# Reshaping a nanobody's loops against ErpA

A lone tyrosine, followed closely by a leucine and a pair of phenylalanines, marks a strand of ErpA, an iron-sulfur cluster insertion protein from an Actinomycetota bacterium. Around this aromatic stretch lie charged side chains and cysteine-bearing loops.

The target sequence, which may be one domain of the protein: MSETLTHTVDLTEVARDKVRALIEAEANEELRLRIEVKTGGCSGFIYQLFFDEELSESDAVRDFNGVQVVVDMKSVPYLDGASIDYEDTIQKQGFTIDNPNAQSTCACGDSFG

The starting nanobody (VHH): QVQLVESGGGLVQPRGSLRLSCAASGFTLSNVTISWYRQAPGKEREMVSTINWLLDEENYSDSVKGRFTISRDNAKNTVYLHMNSLKPEDTAVYYCNARLGSRYPWGQGTQVTVSS

A model of the two together, with the target as the first chain:
Amino acid sequence: MSETLTHTVDLTEVARDKVRALIEAEANEELRLRIEVKTGGCSGFIYQLFFDEELSESDAVRDFNGVQVVVDMKSVPYLDGASIDYEDTIQKQGFTIDNPNAQSTCACGDSFG
Amino acid sequence: QVQLVESGGGLVQPRGSLRLSCAASGFTLSNVTISWYRQAPGKEREMVSTINWLLDEENYSDSVKGRFTISRDNAKNTVYLHMNSLKPEDTAVYYCNARLGSRYPWGQGTQVTVSS
Repeated sequence: MSETLTHTVDLTEVARDKVRALIEAEANEELRLRIEVKTGGCSGFIYQLFFDEELSESDAVRDFNGVQVVVDMKSVPYLDGASIDYEDTIQKQGFTIDNPNAQSTCACGDSFG
Repeated sequence: QVQLVESGGGLVQPRGSLRLSCAASGFTLSNVTISWYRQAPGKEREMVSTINWLLDEENYSDSVKGRFTISRDNAKNTVYLHMNSLKPEDTAVYYCNARLGSRYPWGQGTQVTVSS
């Protein structure tokens, strides 16, 4: 009848707890964490991370104890083995993405000979 | 009600600068991703810049990278697009958009015209 597509993106406990707190603050239990990837840019990939209540039949979903992470089908292969973490330090308070597929020499200096 | 209002557009000479504003009402910008889009006559609406609150990151399309800067002022519930080194190709109606759940409120747009 229905099939739930899945993906391999992981969500650490710290990140999951932060997402849950943010969704509760919005008072909208239909929100899911969506990650999208575009190729290009200095680091090789450009990520978009946001809350979304829409779900398409082509979306892949993973559940982390009531927190769902959604990846569109086009982004899935670029995020294989990636992990979403949350950093709460003096230098940064925000989510981070550790993506082994993003290892590239394509930084801003890719044309230096 | 949920609303975005753009302002700051106008007529400017090539290589000039403008600052666009996107003021939000009815919701708080601190938990959403805000994007600037533009649409020239006869063309599709295209993404210009995005400020991603969750990643604490800013992104730009290749056509504006290095010339435009997006920023926000949470105290004023406003996002800005600082446009420098303007070209005739930047002539368009500029819109801001918020991604909040399934609803994407759009502003009415603000016209930017670059000509000499």

All structures here are computed, and every change in binding is a prediction rather than a measurement. Residues are numbered sequentially along each chain, not by an antibody scheme. Each round makes substitutions in the current lead, the best nanobody so far, and is compared with it. The first lead is the starting design, which has no reliable predicted position on ErpA.

## Round 1: Aromatics in CDR2

N52W/L54Y is expected to hurt binding. Both substitutions put large rings into CDR2, where they could offer more surface but also need more room. The variant is no more firmly placed than its parent, so contacts cannot explain the loss. It is set aside.

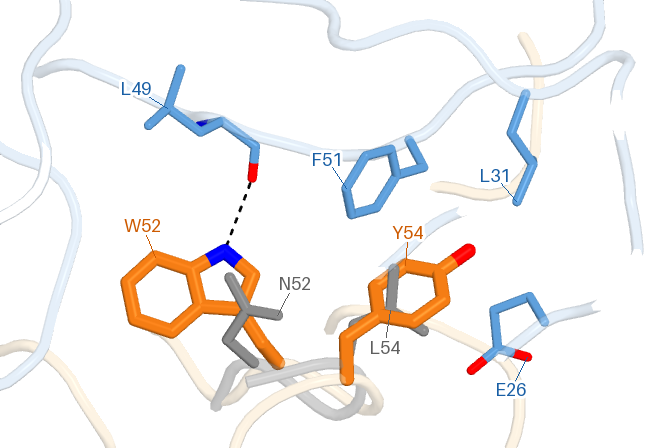
L54Y and N52W near ErpA's Glu26, Leu31, Leu49 and Phe51, with the old binder laid onto the new pose; old side chains are gray, new ones orange and target residues blue. Dashes in these pictures mark polar contacts in a single prediction; the text counts only contacts that most of the models share.

## Round 2: Changing the loop charges

L55V/E57Q/N59T/S102K is also expected to hurt. It shortens a hydrophobic side chain, removes an acid and swaps an amide for a hydroxyl in CDR2, while adding positive charge to CDR3. With the docking still uncertain, no single substitution can be blamed, and the lead stays.

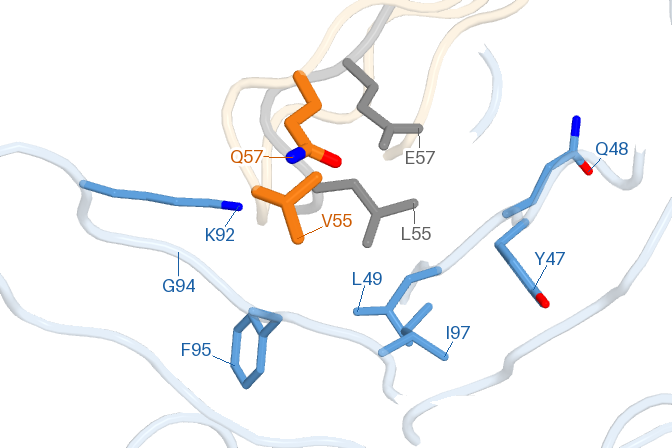
L55V and E57Q beside ErpA's Tyr47, Leu49, Lys92, Phe95 and Ile97.

## Round 3: Across all three loops

With N31D/L54F/E57P/Y104F, the expected effect is again harmful. CDR1 gains an acid, CDR2 a ring and a backbone-restricting proline, and CDR3 loses a hydroxyl. No dependable interface shows which matters, and none is kept.

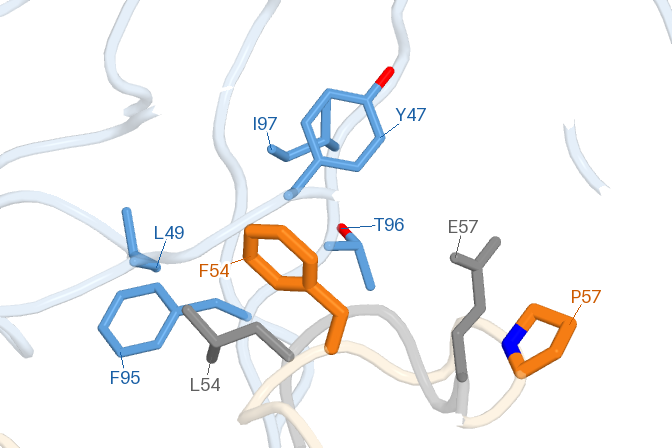
L54F and E57P near ErpA's Tyr47, Leu49, Phe95 and Ile97, with the old binder laid onto the new pose.

## Round 4: A lysine and two valines

T50K/L54V/S102V/Y104F is expected to hurt and is dropped. A long, charged lysine enters CDR2, and valines, which branch close to the backbone, enter CDR2 and CDR3. The nanobody's position remains unresolved, as does the cause.

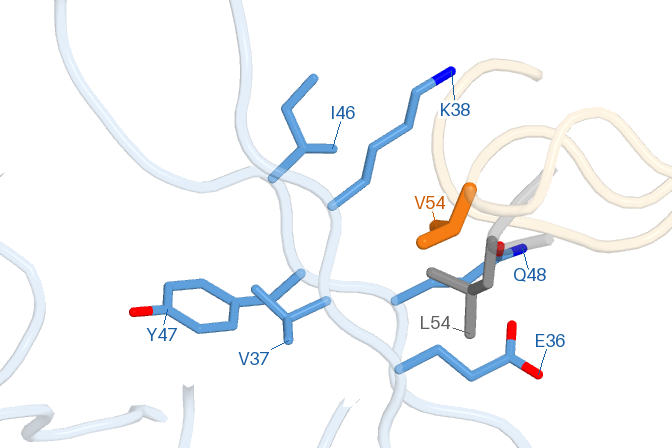
L54V near ErpA's Glu36, Lys38, Ile46, Tyr47 and Gln48, with the old binder laid onto the new pose.

## Round 5: Smaller side chains

Trimming the loops with W53L/L54V/D56S/Y104N is expected to hurt. Less hydrophobic surface is left to bury, a possible cost that the unsettled model cannot confirm. The starting design remains the lead.

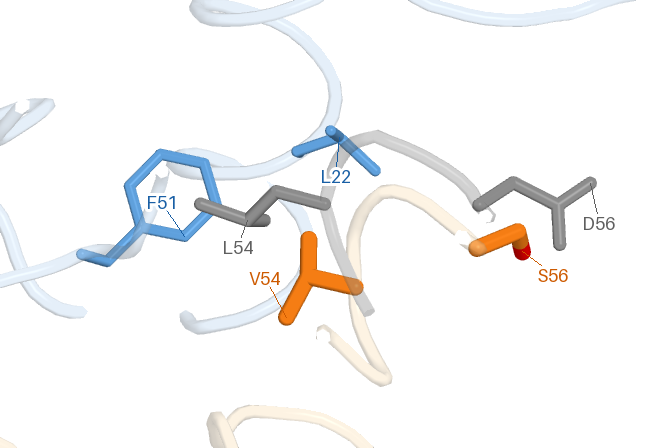
L54V and D56S near ErpA's Leu22 and Phe51, with the old binder laid onto the new pose.

## Round 6: Adding bulk to CDR3

G101T/S102Y is expected to make little difference. Where the parent had no trustworthy contacts, the nanobody's Thr101 now rests against ErpA's Glu53, and its Tyr102 against Glu53 and Glu54. Neutral side chains lying on acids may gain little, since they offer no opposite charge. The pair is not retained.

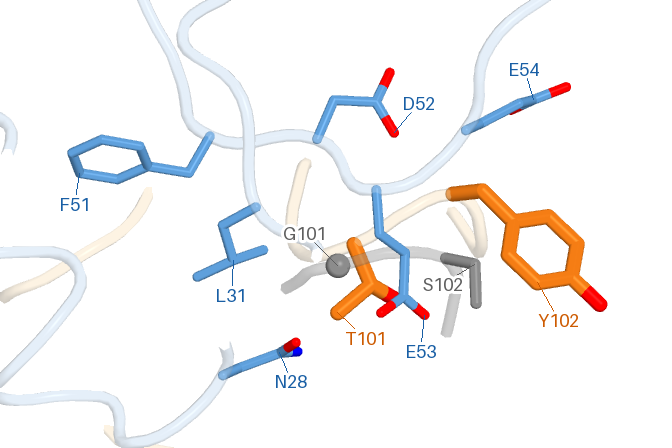
S102Y and G101T beside ErpA's Phe51, Asp52, Glu53 and Glu54.

## Round 7: A ring and an isomer

N52Y/L100I should leave predicted binding about where it is. CDR2 gains a tyrosine, while a CDR3 leucine becomes its differently branched isomer. Neither yields a contact that can be trusted, and the lead is unchanged.

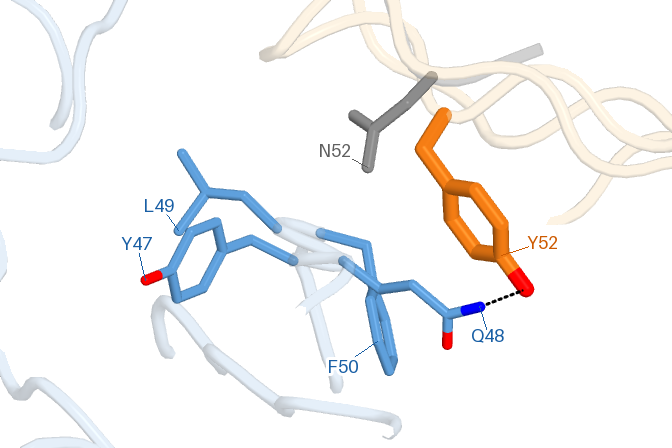
N52Y beside ErpA's Tyr47, Gln48, Leu49 and Phe50.

## Round 8: Hydrophobic changes in CDR1 and CDR3

N31Y/L100V/G101L/Y104F is expected neither to help nor to hurt. The loops become greasier overall, yet the nanobody still finds no definite place on ErpA. The variant is left behind.

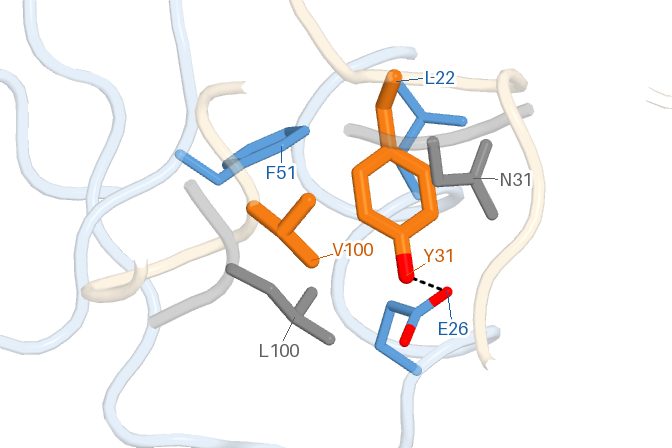
N31Y and L100V near ErpA's Leu22, Glu26 and Phe51.

## Round 9: Alanine and proline

N31A/L55P is expected to hurt. Alanine removes a polar group from CDR1, and proline constrains CDR2 while taking away a backbone NH. Either could matter, but there is no credible docking to consult. Both are discarded.

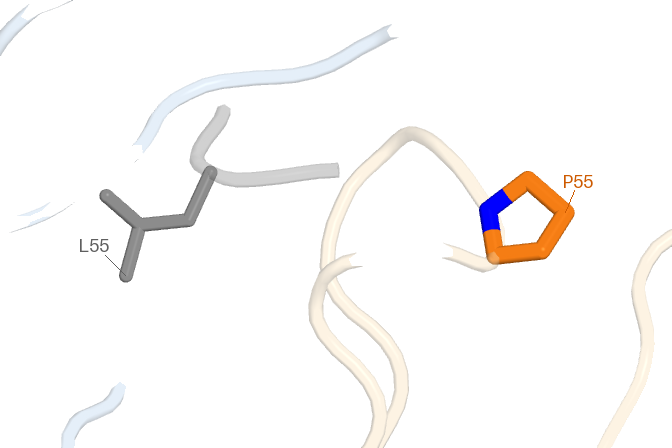
L55P, with the old binder laid onto the new pose and no target residue close enough to draw.

## Round 10: Lysine and methionine

N31K/L55M is expected to help, and it becomes the current lead. The nanobody now has a defined interface. Its Met55 nestles among ErpA's Tyr47, Leu49, Phe95 and Ile97, and its backbone hydrogen-bonds to the target's Lys92. The nanobody's Lys31 only grazes ErpA's Glu26.

Methionine is flexible and unbranched, so it may fit this hydrophobic patch more readily than leucine. Lysine brings a complementary charge toward the glutamate. The contacts point more toward the methionine, but the two substitutions are not tested separately.

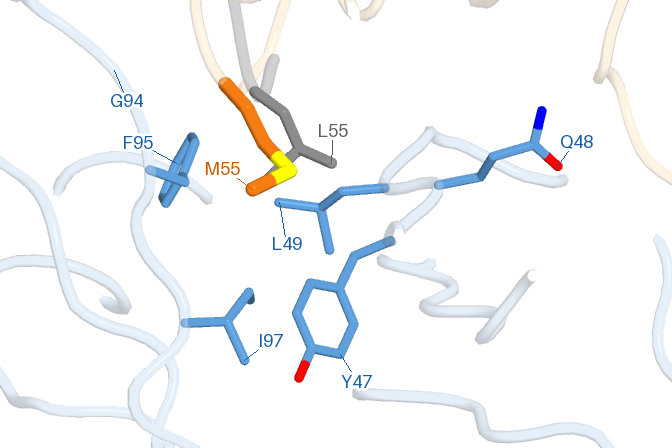
L55M among ErpA's Tyr47, Leu49, Phe95 and Ile97.

## Round 11: Two tyrosines

M55Y/R99Y is expected to hurt badly. In the lead, the nanobody's Met55 occupies the hydrophobic patch and its Arg99 lies against ErpA's Phe50. With tyrosines at both positions, the model no longer settles on an interface. A rigid ring may not fit where methionine bends, or the arginine's reach and charge may be missed. The lead keeps both residues.

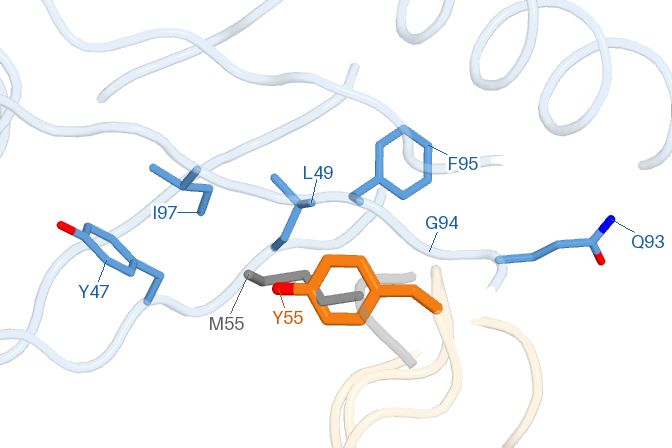
M55Y beside ErpA's Tyr47, Leu49, Phe95 and Ile97.

## Round 12: Moving a negative charge

D56N/Y104D is expected to help, and both substitutions are carried forward. The nanobody's Asp56 only brushed ErpA's Lys92, Gln93 and Gly94, whereas Asn56 hydrogen-bonds to the backbone of Gln93. An amide can donate a hydrogen bond to a backbone carbonyl, which a charged aspartate cannot, so this is a plausible source of the gain.

Position 104 makes no lasting contact as either tyrosine or aspartate, leaving its share unknown. Elsewhere, the nanobody's framework Met47 comes against ErpA's Gln48 and its Arg99 hydrogen-bonds to that same glutamine, while its Met55 loses touch with the target's Tyr47.

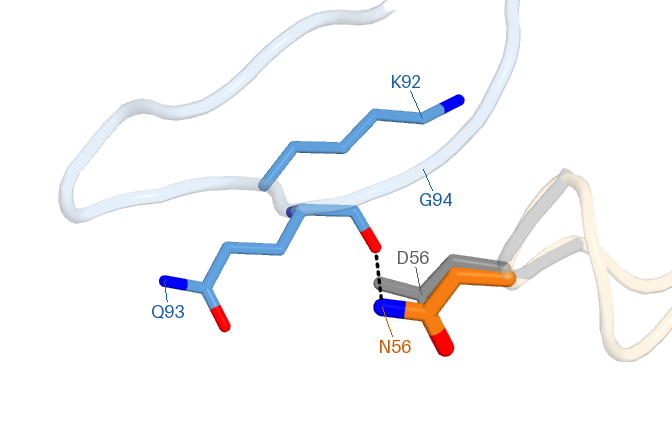
D56N beside ErpA's Lys92, Gln93 and Gly94.

## Round 13: Threonines in CDR2

N52T/E57T is expected to hurt. The nanobody's Asn52 gives up a hydrogen bond to the backbone of ErpA's Tyr47, and its Glu57 gives up a salt bridge with Lys92. The shorter threonines make only glancing contacts, Thr52 with the target's Tyr47 and Leu49, and Thr57 with its Lys92 and Asp110.

The nanobody's Trp53 does gain contact with ErpA's Leu22, but that apparently fails to repay the lost polar interactions. The lead stands.

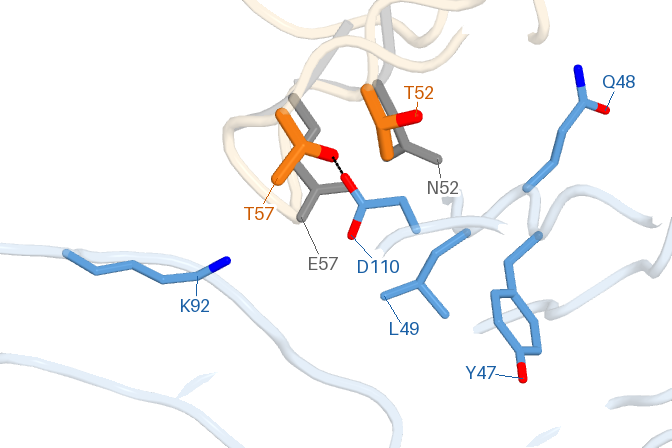
N52T and E57T beside ErpA's Tyr47, Gln48, Leu49, Lys92 and Asp110.

## Round 14: The threonines with two acids

T33D/N52T/E57T/D104E is expected to help, giving a new lead in which the nanobody sits differently on ErpA. Its Glu104, a methylene longer than the aspartate that made no steady contact, forms a salt bridge with the target's Lys38. Its Thr57 hydrogen-bonds to ErpA's Asp110, replacing the Glu57 bridge to Lys92. The nanobody's Met47 moves from the target's Lys38 and Gln48 to Gly40, its Met55 reaches Asp110, and its Asn59 meets Cys108.

There are costs. The nanobody's Thr33 lay against ErpA's Gln48 and hydrogen-bonded to the Leu49 backbone, but Asp33 only skims them. Its Thr52 lacks the asparagine's bond to the target's Tyr47 and just reaches Asp110, and its Ser35 stops bonding to Gln48.

The same threonines are unfavorable by themselves in round 13, so T33D, D104E or both must change the balance. The new salt bridge and shifted seating are likely reasons. A substitution's value can depend on what accompanies it.

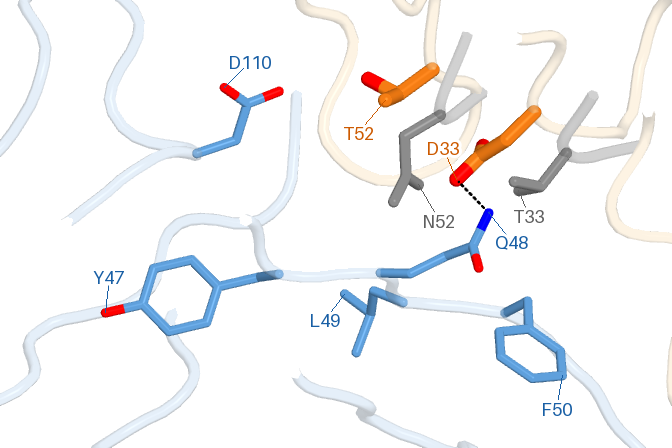
T33D and N52T beside ErpA's Tyr47, Gln48, Leu49, Phe50 and Asp110.

## Round 15: Serine and alanine

D33S/T57A is expected to hurt severely and is not kept. The nanobody's Ala57 still touches ErpA's Asp110 but has no hydroxyl to bond with it. Ser33 retains only a faint contact with the target's Leu49, where Asp33 also skimmed Gln48.

The losses spread: the nanobody's Asn56 and Arg99 lose their hydrogen bonds to ErpA's Gln93 and Gln48, and its Asn59 leaves Cys108. The Thr57 hydroxyl may help hold this arrangement together, though Asp33 could matter more than its sparse contacts suggest.

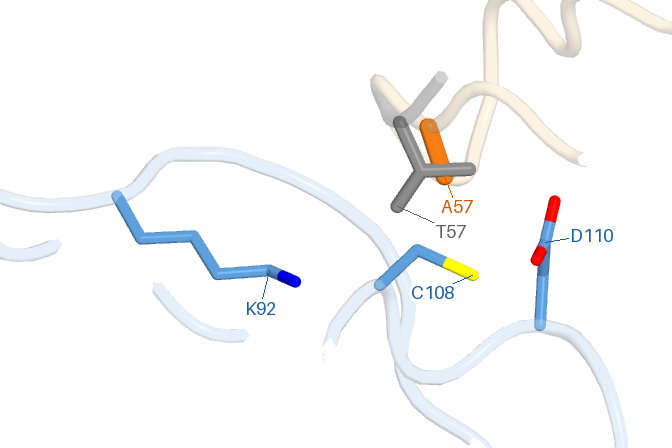
T57A beside ErpA's Lys92, Cys108 and Asp110.

## Round 16: Redistributing charge

K31N/L54R/N56D/E104L is expected to do great harm. In the lead, the nanobody's Lys31 and Glu104 form salt bridges with ErpA's Glu26 and Lys38, and its Asn56 bonds to the Gln93 backbone. Its Leu54 sits among the target's Leu49, Phe50, Phe51 and Phe95, with a backbone-to-backbone hydrogen bond to Phe95.

The variant has no reliable placement at all. Removing the bridging charges and putting arginine into a hydrophobic cluster are both plausible causes, but their effects cannot be separated. The lead is unchanged.

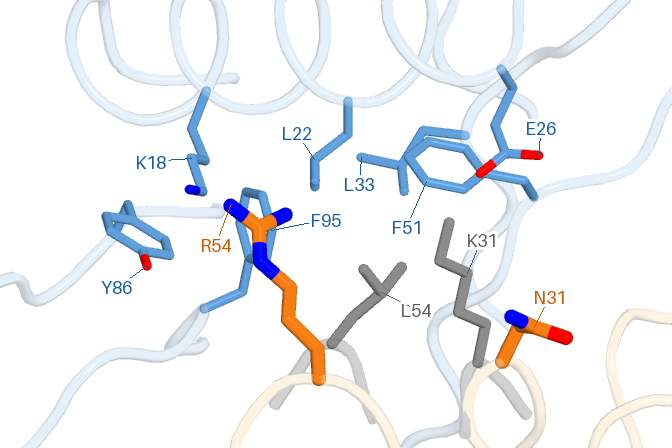
L54R and K31N near ErpA's Leu22, Glu26, Phe51 and Phe95, with the variant laid onto the earlier design's pose.

## Round 17: Larger side chains in CDR2 and CDR3

T57N/E58I/G101R/S102N is expected to be roughly neutral, so the lead stays. The nanobody's Gly101 only grazed ErpA's Phe50, Phe51 and Asp52, whereas Arg101 forms salt bridges with Glu26 and Glu53 and lies against Leu31 and Phe51. Its Asn57 keeps the bond to the target's Asp110 and adds bonds to Lys92 and the Cys108 backbone.

The nanobody's Ile58 brushes ErpA's Cys108 as Glu58 did, and its Asn102 preserves the serine's contacts with Asp52 and Glu54. Its Arg99 loses the bond to the target's Gln48. The contacts do not explain the lack of gain, though the cost of stripping water from polar groups may offset the new bonds.

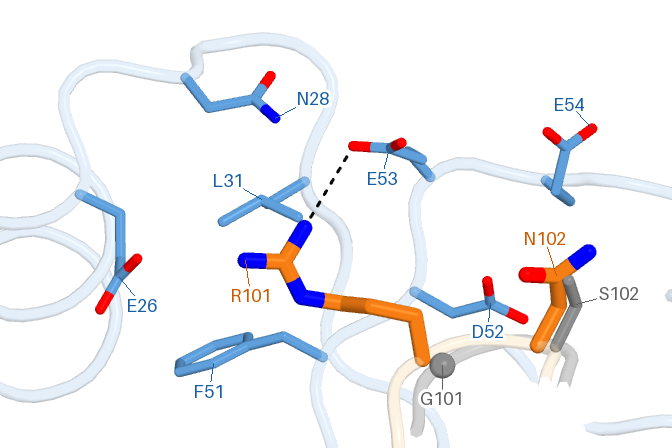
G101R and S102N near ErpA's Glu26, Leu31, Phe51, Asp52, Glu53 and Glu54.

## What the predictions favor on ErpA

The best design is the lead from round 14, carrying N31K/T33D/N52T/L55M/D56N/E57T/Y104E. It is expected to bind far better than the starting nanobody, and its interface is modelled with confidence.

Its sequence: QVQLVESGGGLVQPRGSLRLSCAASGFTLSKVDISWYRQAPGKEREMVSTITWLMNTENYSDSVKGRFTISRDNAKNTVYLHMNSLKPEDTAVYYCNARLGSREPWGQGTQVTVSS

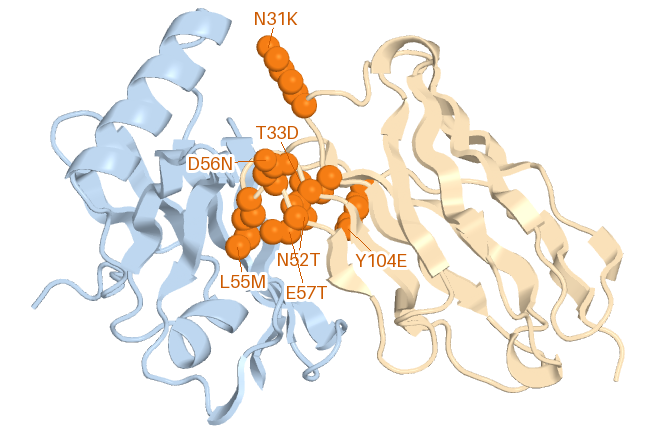
The whole final complex, with ErpA pale blue, the nanobody pale orange and the side chains that differ from the start as orange spheres.

The predictions favor a hydrophobic core in CDR2. The nanobody's Trp53 rests on ErpA's Phe51, its Leu54 sits among Leu49, Phe50, Phe51 and Phe95, and its flexible Met55 covers Tyr47, Leu49 and Ile97. Every variant replacing Leu54 is expected to hurt, as are those with valine, proline or tyrosine at 55, although none tests these changes alone.

Beside that core, the models favor neutral hydrogen-bonding side chains: asparagine at 56 for ErpA's Gln93 backbone, threonine or possibly asparagine at 57 for Asp110, and Asn59 for that same acid. The nanobody's framework extends the interface, with Met47 against the target's Gly40 and Ile46, and Asp62 against Cys42.

Further out, they favor long side chains of matching charge: the nanobody's Lys31 for ErpA's Glu26, Glu104 for Lys38, and Arg99 for Glu36. That arginine also bonds to the target's Gln48 and lies on Phe50, despite sitting near the like-charged Lys38.

The predictions argue against putting charge into the hydrophobic core, removing the salt-bridging residues, or paring down positions 33 and 57 together. Threonines at 52 and 57 are favored only in company with Asp33 and Glu104, and variants with bulkier residues at 101 and 102 bring extra contacts with no expected gain in binding.